The target was flagellar hook protein FlgE from Alphaproteobacteria: MSAVDGIYTAYLTGVAGQGMAMFVFKDGKISGADVAGLVFSGSYNITNKKLIGEVVYQMPAGSTSITGASFDQHSDNIVVPLELPEIIDPTETYRINTPIGPLNAKFVKNTGFGETDAN

The starting antibody Fv, numbered sequentially along each chain, was: VH: QVQLVQSGAEVKKPGSSVKVSCKASGGNPRKNAISWVRQAPGQGLEYLGWIPVYYGAKKYNEKFKGRVTITADKSTSTAYMELSSLRSEDTAVYYCARTEWGSPDGDGPLDYWGQGTMVTVSS VL: DVVMTQSPLSLPVTLGQPASISCRSSQSLLEDDGTTDLYWFQQRPGQSPRRLIYKVSNRDSGVPDRFSGSGSGTDFTLKISRVEAEDVGVYYCMQDRYSPTTFGQGTKLEIK

The predicted pose of the binder on its target:
């Protein structure tokens, strides 16, 4: 079990609005959902003290992303590359360059998965 | 090497419409977003909107709402900008420009530009 | 819309001398991640614009090191340490912090 593994709240800001999502990082897999009901899945690896991964989701027809992108039709899979530090700093803002526009994100780790947290 | 090639010059009557194409080659097709910028003769640059070609989402400058339609054909990596109800003040060179989104190290917008398409609206 | 104001609008320079172009935004361009969405473009006569500088101070590949960008918040500067004949053209600043993307009016650089 990696030190990154846990349940996180993500606070997302784009040019067209703000969002909030929950992400579960466990055993190299990412699962999540946001307050609008979008569902996220993905994977990560730890390499050279960095979290390298991808998150995948779809936008429904008629929706607008907080990046400002509008979809007339249901999207194909949107693949968002991640490059984050292995230890995510809750006070830092991270730029996420999605293929439909950039976002800023803060991550707060709500819990790990052990009976006692390391620290 | 990313290259953007636009359709040829157009001469149009007031009240008609024009559709300009922009074919992107090179780079990752899933990461190419195409922006549209125009320049009236002797004037500065004016942003119209953008489209990630693969995903087909779009964003318009509100100034042009109702007159500009931006579309894409992901199978040919081609973006289109259509301007309707043309007026003489729409006479301009119309550029497409690329932004590579979806890279962790994104360095920002409009890194490659097309050659421009002159659209002349004359009565 | 964020207004981008350039000065001067016309800049005659002697070959080999420095040139400086100012750009001021009506709002801070600082992003929450600490970066600043300010860009510089060059348009040579009869050509398409070309990006020179991204995020205030970073030169694009192939841009000569005589070009440099600086500034923060609302005040930005493009400098050319030694103007060459090929530098003739119009220079634009651009912000991408706020929708819609907006450009400055342009600064026409000429050799006198």
């Amino acid at each position: 079990m990696s030190a990154v593994d846990g349940i996180y709240t993500a606070y997302l800001t784009g040019v067209a609005g703000q969002g909030m999502a929950m992400f579960v990082f466990k055993d190299g897999k990412i699962s999540g959902a946001d307050v609008a009901g979008l569902v996220f899945s993905g994977s990560y690896n730890i390499t050279n003290k960095k979290l390298i991964g991808e998150v995948v989701y779809q936008m429904p027809a008629g929706s607008t992303s907080i990046t400002g992108a509008s979809f007339d039709q249901h999207s194909d899979n949107i693949v968002v590359p991640l490059e984050l530090p292995e230890i995510i700093d809750p006070t830092e803002t991270y730029r996420i360059n999605t293929p439909i526009g950039p976002l800023n994100a803060k991550f707060v780790k709500n819990t790990g998965f052990g009976e006692t947290d390391a620290n | 090497q990313v290259q953007l090639v636009q359709s040829g010059a157009e001469v149009k009557k007031p009240g008609s419409s024009v559709k300009v194409s922009c074919k992107a080659s090179g780079g990752n097709p899933r990461k190419n977003a195409i922006s549209w910028v125009r320049q009236a003769p002797g004037q500065g640059l004016e942003y119209l909107g953008w489209i990630p070609v693969y995903y087909g989402a779009k964003k318009y400058n509100e100034k042009f709402k109702g007159r500009v339609t931006i579309t894409a054909d992901k199978s040919t990596s081609t973006a289109y900008m259509e301007l309707s109800s043309l007026r003489s003040e729409d006479t301009a060179v119309y550029y497409c420009a690329r932004t590579e989104w979806g890279s962790p190290d994104g360095d920002g917008p409009l890194d490659y530009w097309g050659q421009g398409t002159m659209v002349t609206v004359s009565s | 819309d964020v207004v981008m104001t350039q000065s001067p609008l016309s800049l005659p320079v002697t070959l080999g001398q420095p040139a400086s172009i100012s750009c001021r935004s009506s709002q801070s361009l600082l992003e929450d991640d600490g970066t600043t969405d300010l860009y510089w473009f060059q348009q040579r006569p009869g050509q398409s614009p070309r990006r020179l500088i991204y995020k205030v101070s970073n030169r694009d590949s192939g841009v000569p090191d005589r070009f440099s960008g600086s500034g923060s918040g609302t005040d930005f500067t493009l400098k050319i340490s030694r103007v060459e004949a090929e530098d003739v053209g119009v220079y634009y600043c651009m912000q991408d912090r706020y929708s819609p993307t907006t450009f400055g009016q342009g600064t026409k650089l000429e050799i006198k």

Every structure and effect on binding described here was computed rather than measured.

## Variant 1: VH W101→Q

In CDR-H3, VH W101 rested against target P99, G101 and P102. With glutamine in its place, predicted affinity stood above that of the starting design. The new side chain still reached target P99 and G101, suggesting that this patch did not need a bulky ring. This variant became the template, the best design so far and the base for further mutations.

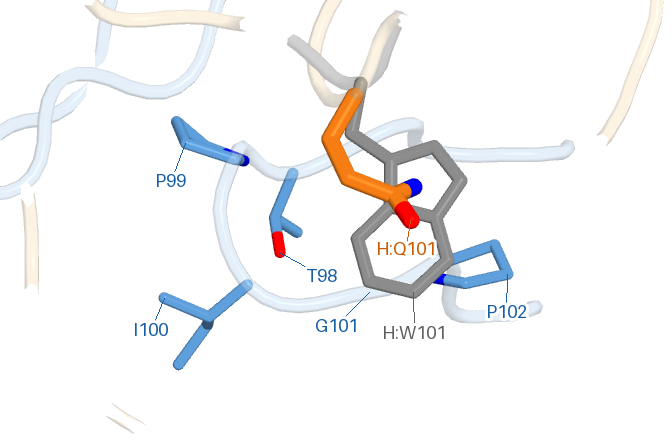
VH W101→Q beside target T98 to P102, with the old side chain gray, the new one orange and target residues blue. Dashes in these pictures mark polar contacts in a single prediction; the discussion ignores those that don't recur across predictions.

## Variant 2: VH Y55→R/G102→L

VH Y55 lay against target I78, P99 and I100, while VH G102 grazed target P81 and N97 to P99. The double mutant was classified as strongly affinity-reducing in the prediction and was dropped. No reliable bound arrangement emerged. Charge on a hydrophobic patch or crowding in CDR-H3 could have been responsible.

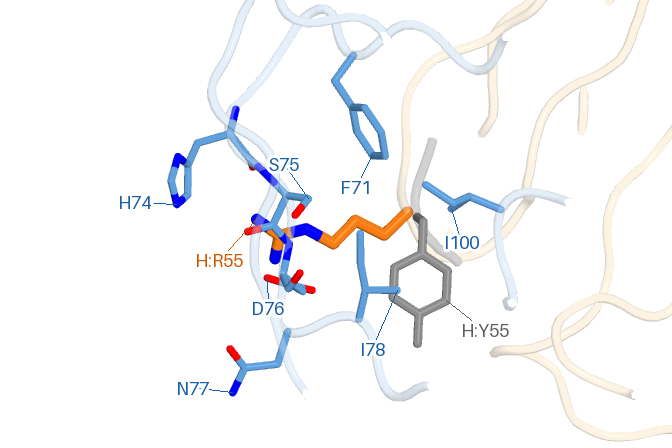
VH Y55→R laid onto the template's pose, near target F71, D76, N77, I78 and I100.

## Variant 3: VH G106→L

VH G106, further along CDR-H3, only brushed target N97. The prediction marked leucine here as roughly affinity-neutral, so the template stayed. Leucine made fuller contact with target N97, but a hydrocarbon against a polar amide probably offered little.

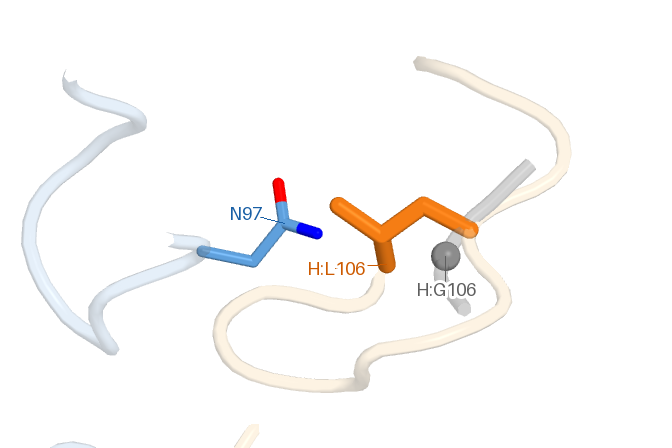
VH G106→L next to target N97.

## Variant 4: VL D33→N

In CDR-L1, VL D33 sat against target T93 and R95. Once asparagine replaced it, binding was expected to stay about level with the template, which was retained. Asparagine touched the same residues, suggesting that the negative charge was dispensable even beside an arginine.

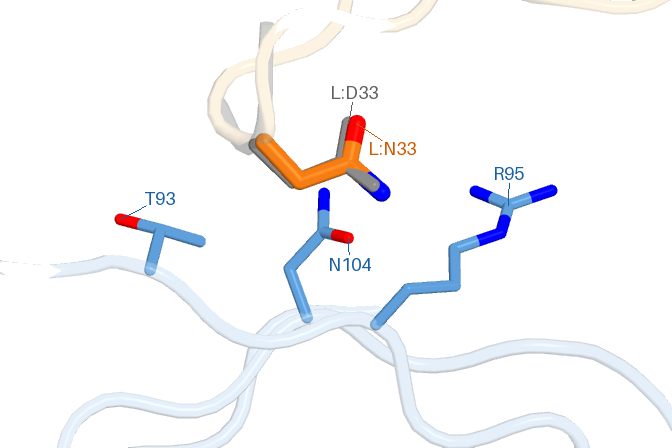
VL D33→N with target T93, R95 and N104.

## Variant 5: VH G106→S

VH G106, in glancing contact with target N97, next became serine. The modelled interface was plausibly as stable as before, and the template kept its glycine. Serine also just skimmed target N97. Together with the leucine result, this pointed to a tolerant position.

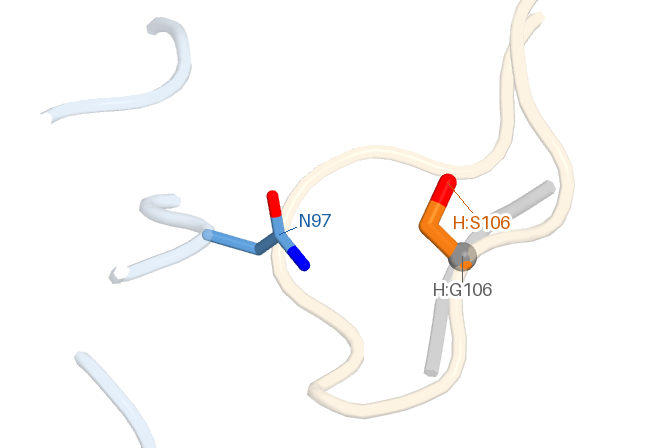
VH G106→S next to target N97.

## Variant 6: VH Y55→F/D105→N

VH Y55 covered target I78, P99 and I100, whereas VH D105 had no lasting target contact. Predicted affinity after both mutations stood below that of the template, and neither was kept. Phenylalanine preserved the packing and asparagine lightly touched target N97, so the contacts did not explain the decline. Either the missing hydroxyl or the missing charge might have mattered.

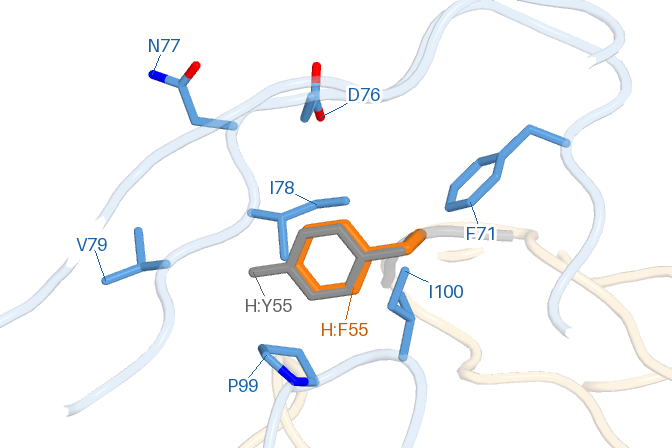
VH Y55→F among target F71, D76, N77, I78, P99 and I100.

## Variant 7: VH Q101→I/VL D33→R

VH Q101 contacted target P99 and G101, and VL D33 contacted target T93 and R95. The computed result classed this mutant as strongly affinity-reducing, and it was discarded.

Isoleucine kept only target P99. Arginine formed a salt bridge with target E92, hydrogen-bonded to the backbone of T93 and leaned on T93 and Y94. CDR-H2 contacts shifted too: among other changes, VH W50 lost target A69 and VH Y55 lost target I100. The new salt bridge may have come at the expense of the overall fit, though neither mutation could be singled out.

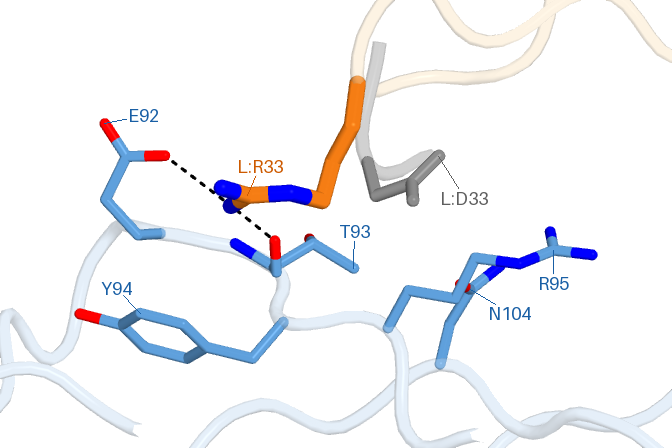
VL D33→R with target E92, T93, Y94, R95 and N104.

## Variant 8: VH P52→A/G56→K

In CDR-H2, VH P52 grazed target P99 and I100, and VH G56 grazed target S70. The prediction labelled the pair affinity-enhancing, making this the new template.

The new residues hardly engaged the target, with alanine brushing P99 and lysine brushing S70. Elsewhere, VH A57 traded target A69 for I100, VH K58 gained a backbone hydrogen bond to target S70, and VH Q101 hydrogen-bonded to the backbone of target P99. The benefit may have come from the loops settling differently, and could not be assigned to either mutation alone.

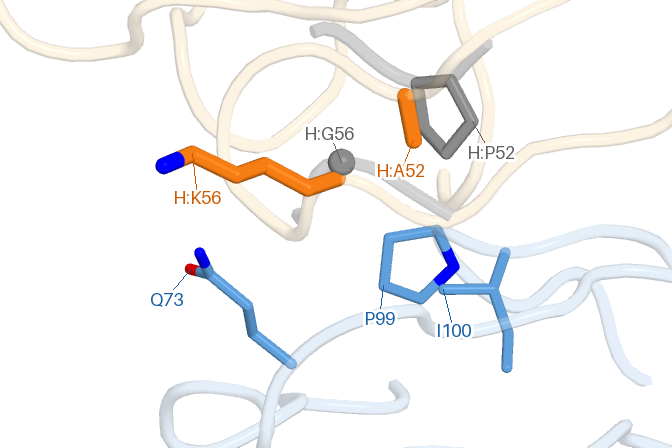
VH P52→A/G56→K with target Q73, P99 and I100.

## Variant 9: VH A57→G

VH A57 now pressed against target F71 and I100. With its methyl group removed, binding was expected to increase relative to the template, and the mutation was carried forward. Glycine only skimmed target A69, S70 and F71, and VH K58 lost its recently gained hydrogen bond. The contacts thus offered no obvious explanation, but glycine may have relieved crowding or allowed a more comfortable backbone turn.

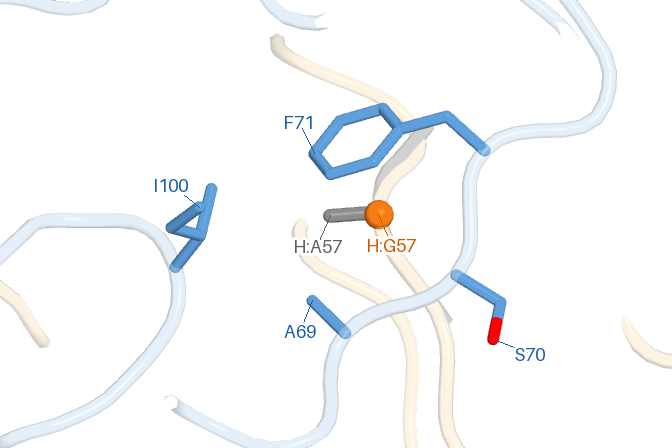
VH A57→G beside target A69, S70, F71 and I100.

## Variant 10: VH K58→G

VH K58 paired backbone to backbone with target S70 and formed a salt bridge with target D72. After the change to glycine, the modelled interface was plausibly far less stable, so lysine stayed. The backbone hydrogen bond survived, but the salt bridge vanished. That charge pair was probably an anchor, although extra loop flexibility could also have hurt.

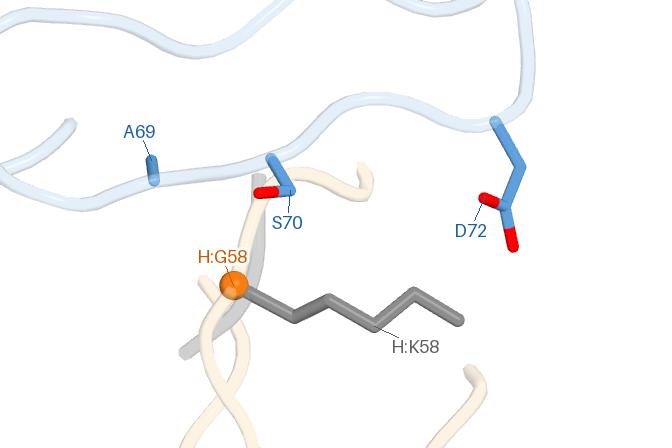
VH K58→G with target A69, S70 and D72.

## Variant 11: VH Y55→M

In this template, VH Y55 spread across target D76, N77, I78, P99 and I100. Predicted affinity with methionine stood far below that of the template, and the mutation was rejected. Methionine lost target D76 and P99, and a salt bridge gained between VL D37 and target R95 did not compensate. A flexible chain apparently could not replace a broad, polar-tipped ring on this partly hydrophobic, partly polar surface.

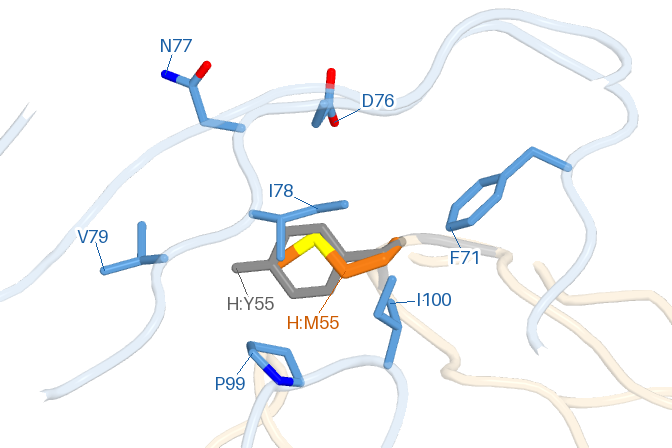
VH Y55→M among target D76, N77, I78, P99 and I100.

## Variant 12: VH T99→I/Q101→I

VH T99 made no consistent target contact, while VH Q101 rested on target P99 and hydrogen-bonded to its backbone. The mutant's predicted classification was strongly affinity-reducing, leaving the template unchanged.

VH I99 remained out of steady contact, and VH I101 touched target P99 without the hydrogen bond. VH K58 regained a backbone bond to target S70, but VH Y55 lost target I100. Both variants carrying VH I101 fared badly, hinting that a branched, nonpolar side chain fitted poorly there, though it was never tested alone.

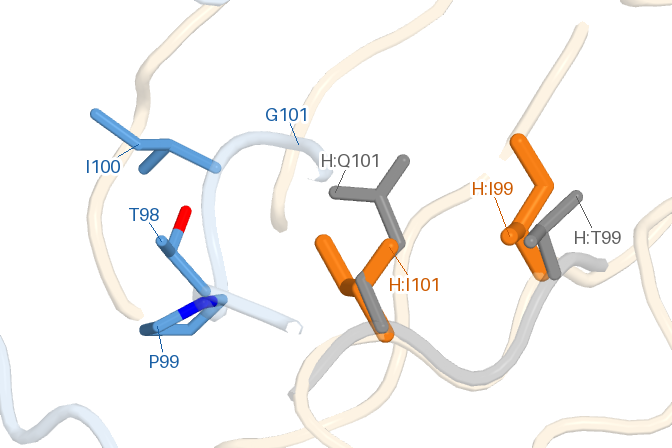
VH T99→I/Q101→I with target T98, P99, I100 and G101.

## Variant 13: VH G57→H

VH G57 lay in light contact with target A69, S70 and F71. The prediction marked histidine here as strongly affinity-reducing, and glycine was retained. The antibody could no longer be placed on the target with confidence. Since even alanine had trailed glycine, there was probably no room for a ring.

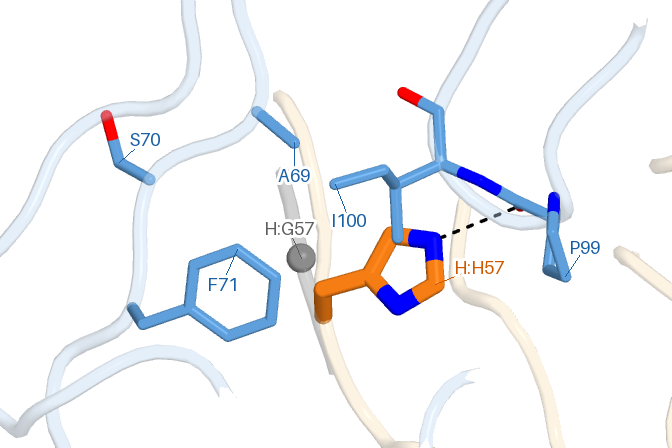
VH G57→H near target A69, S70, F71, P99 and I100.

## Variant 14: VL R97→K

In CDR-L3, VL R97 scarcely reached target V15. Once lysine was substituted, binding was expected to remain about level with the template, and the mutation was not adopted. Lysine kept the charge and the same faint contact, so the target probably saw little difference.

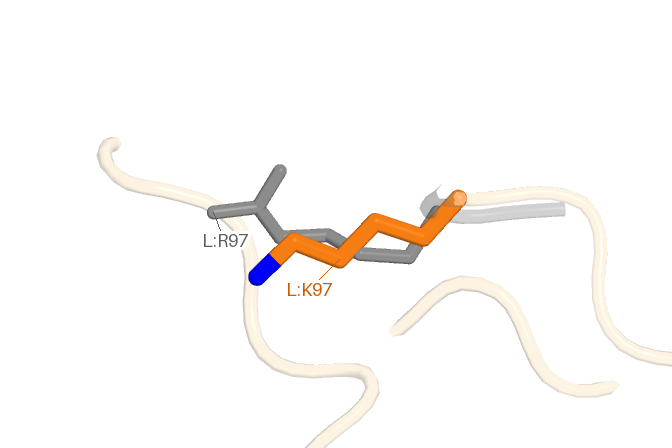
VL R97→K, with no target residue close enough to be drawn.

## Variant 15: VH Y54→F/G57→R

VH Y54 leaned on target D76, and VH G57 skimmed target A69, S70 and F71. With both mutations, the computed interface was plausibly much less stable, and the template stood. No trustworthy binding pose was found. Crowding by arginine would fit the other results at VH 57, but a cost from losing the tyrosine hydroxyl could not be excluded.

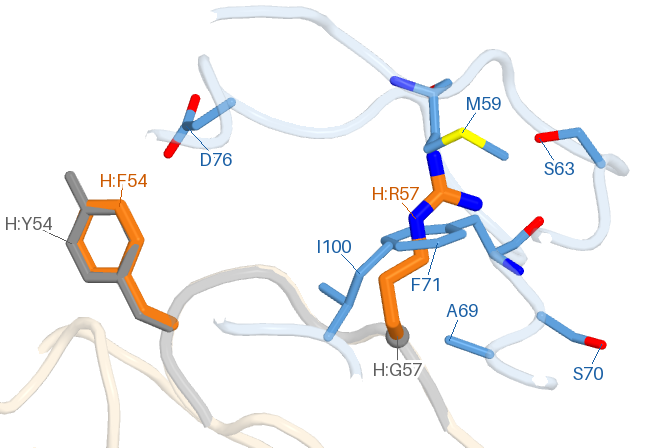
VH Y54→F/G57→R laid onto the template's pose, near target A69, S70, F71, D76 and I100.

## What FlgE wanted from a binder

The best design carried VH P52→A/G56→K/A57→G/W101→Q, had a confidently modelled interface and was predicted to bind far better than the start.

Its sequence was: VH: QVQLVQSGAEVKKPGSSVKVSCKASGGNPRKNAISWVRQAPGQGLEYLGWIAVYYKGKKYNEKFKGRVTITADKSTSTAYMELSSLRSEDTAVYYCARTEQGSPDGDGPLDYWGQGTMVTVSS VL: DVVMTQSPLSLPVTLGQPASISCRSSQSLLEDDGTTDLYWFQQRPGQSPRRLIYKVSNRDSGVPDRFSGSGSGTDFTLKISRVEAEDVGVYYCMQDRYSPTTFGQGTKLEIK

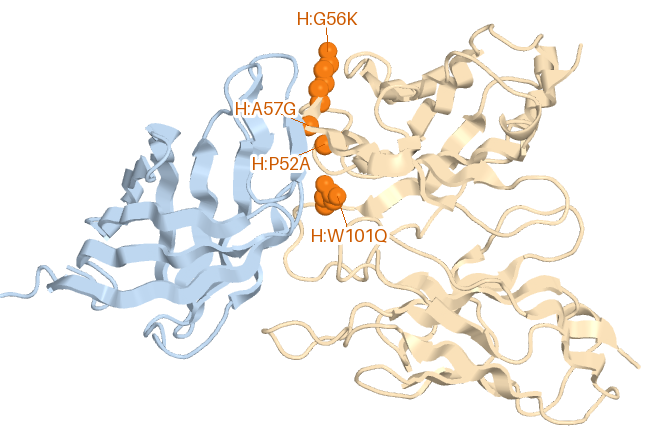
The final complex, with the target pale blue, the binder pale orange and side chains that differ from the start as orange spheres.

In CDR-H2, the predictions favored tyrosine at VH 55 over target I78, P99 and I100, glycine at VH 57 beside the target's A69 to F71 strand, and a positive lysine at VH 58 opposite target D72. VH A52 and K56 were favored as a pair. In CDR-H3, they preferred glutamine at VH 101, where its amide could reach the backbone of target P99.

Other modelled contacts were never tested individually. VH W50 and Y54 supplied aromatic packing, and the backbone of VH G102 to P104 hydrogen-bonded to target N97 and T98. Salt bridges joined VH K74 to target D76 and VL E31 to target R95.

The predictions argued against adding bulk at VH 57, stripping the side chain from VH 58 or giving up the ring at VH 55, and more tentatively against isoleucine at VH 101. They tolerated leucine or serine at VH 106 and conservative swaps at VL 33 and VL 97, but showed no gain from them.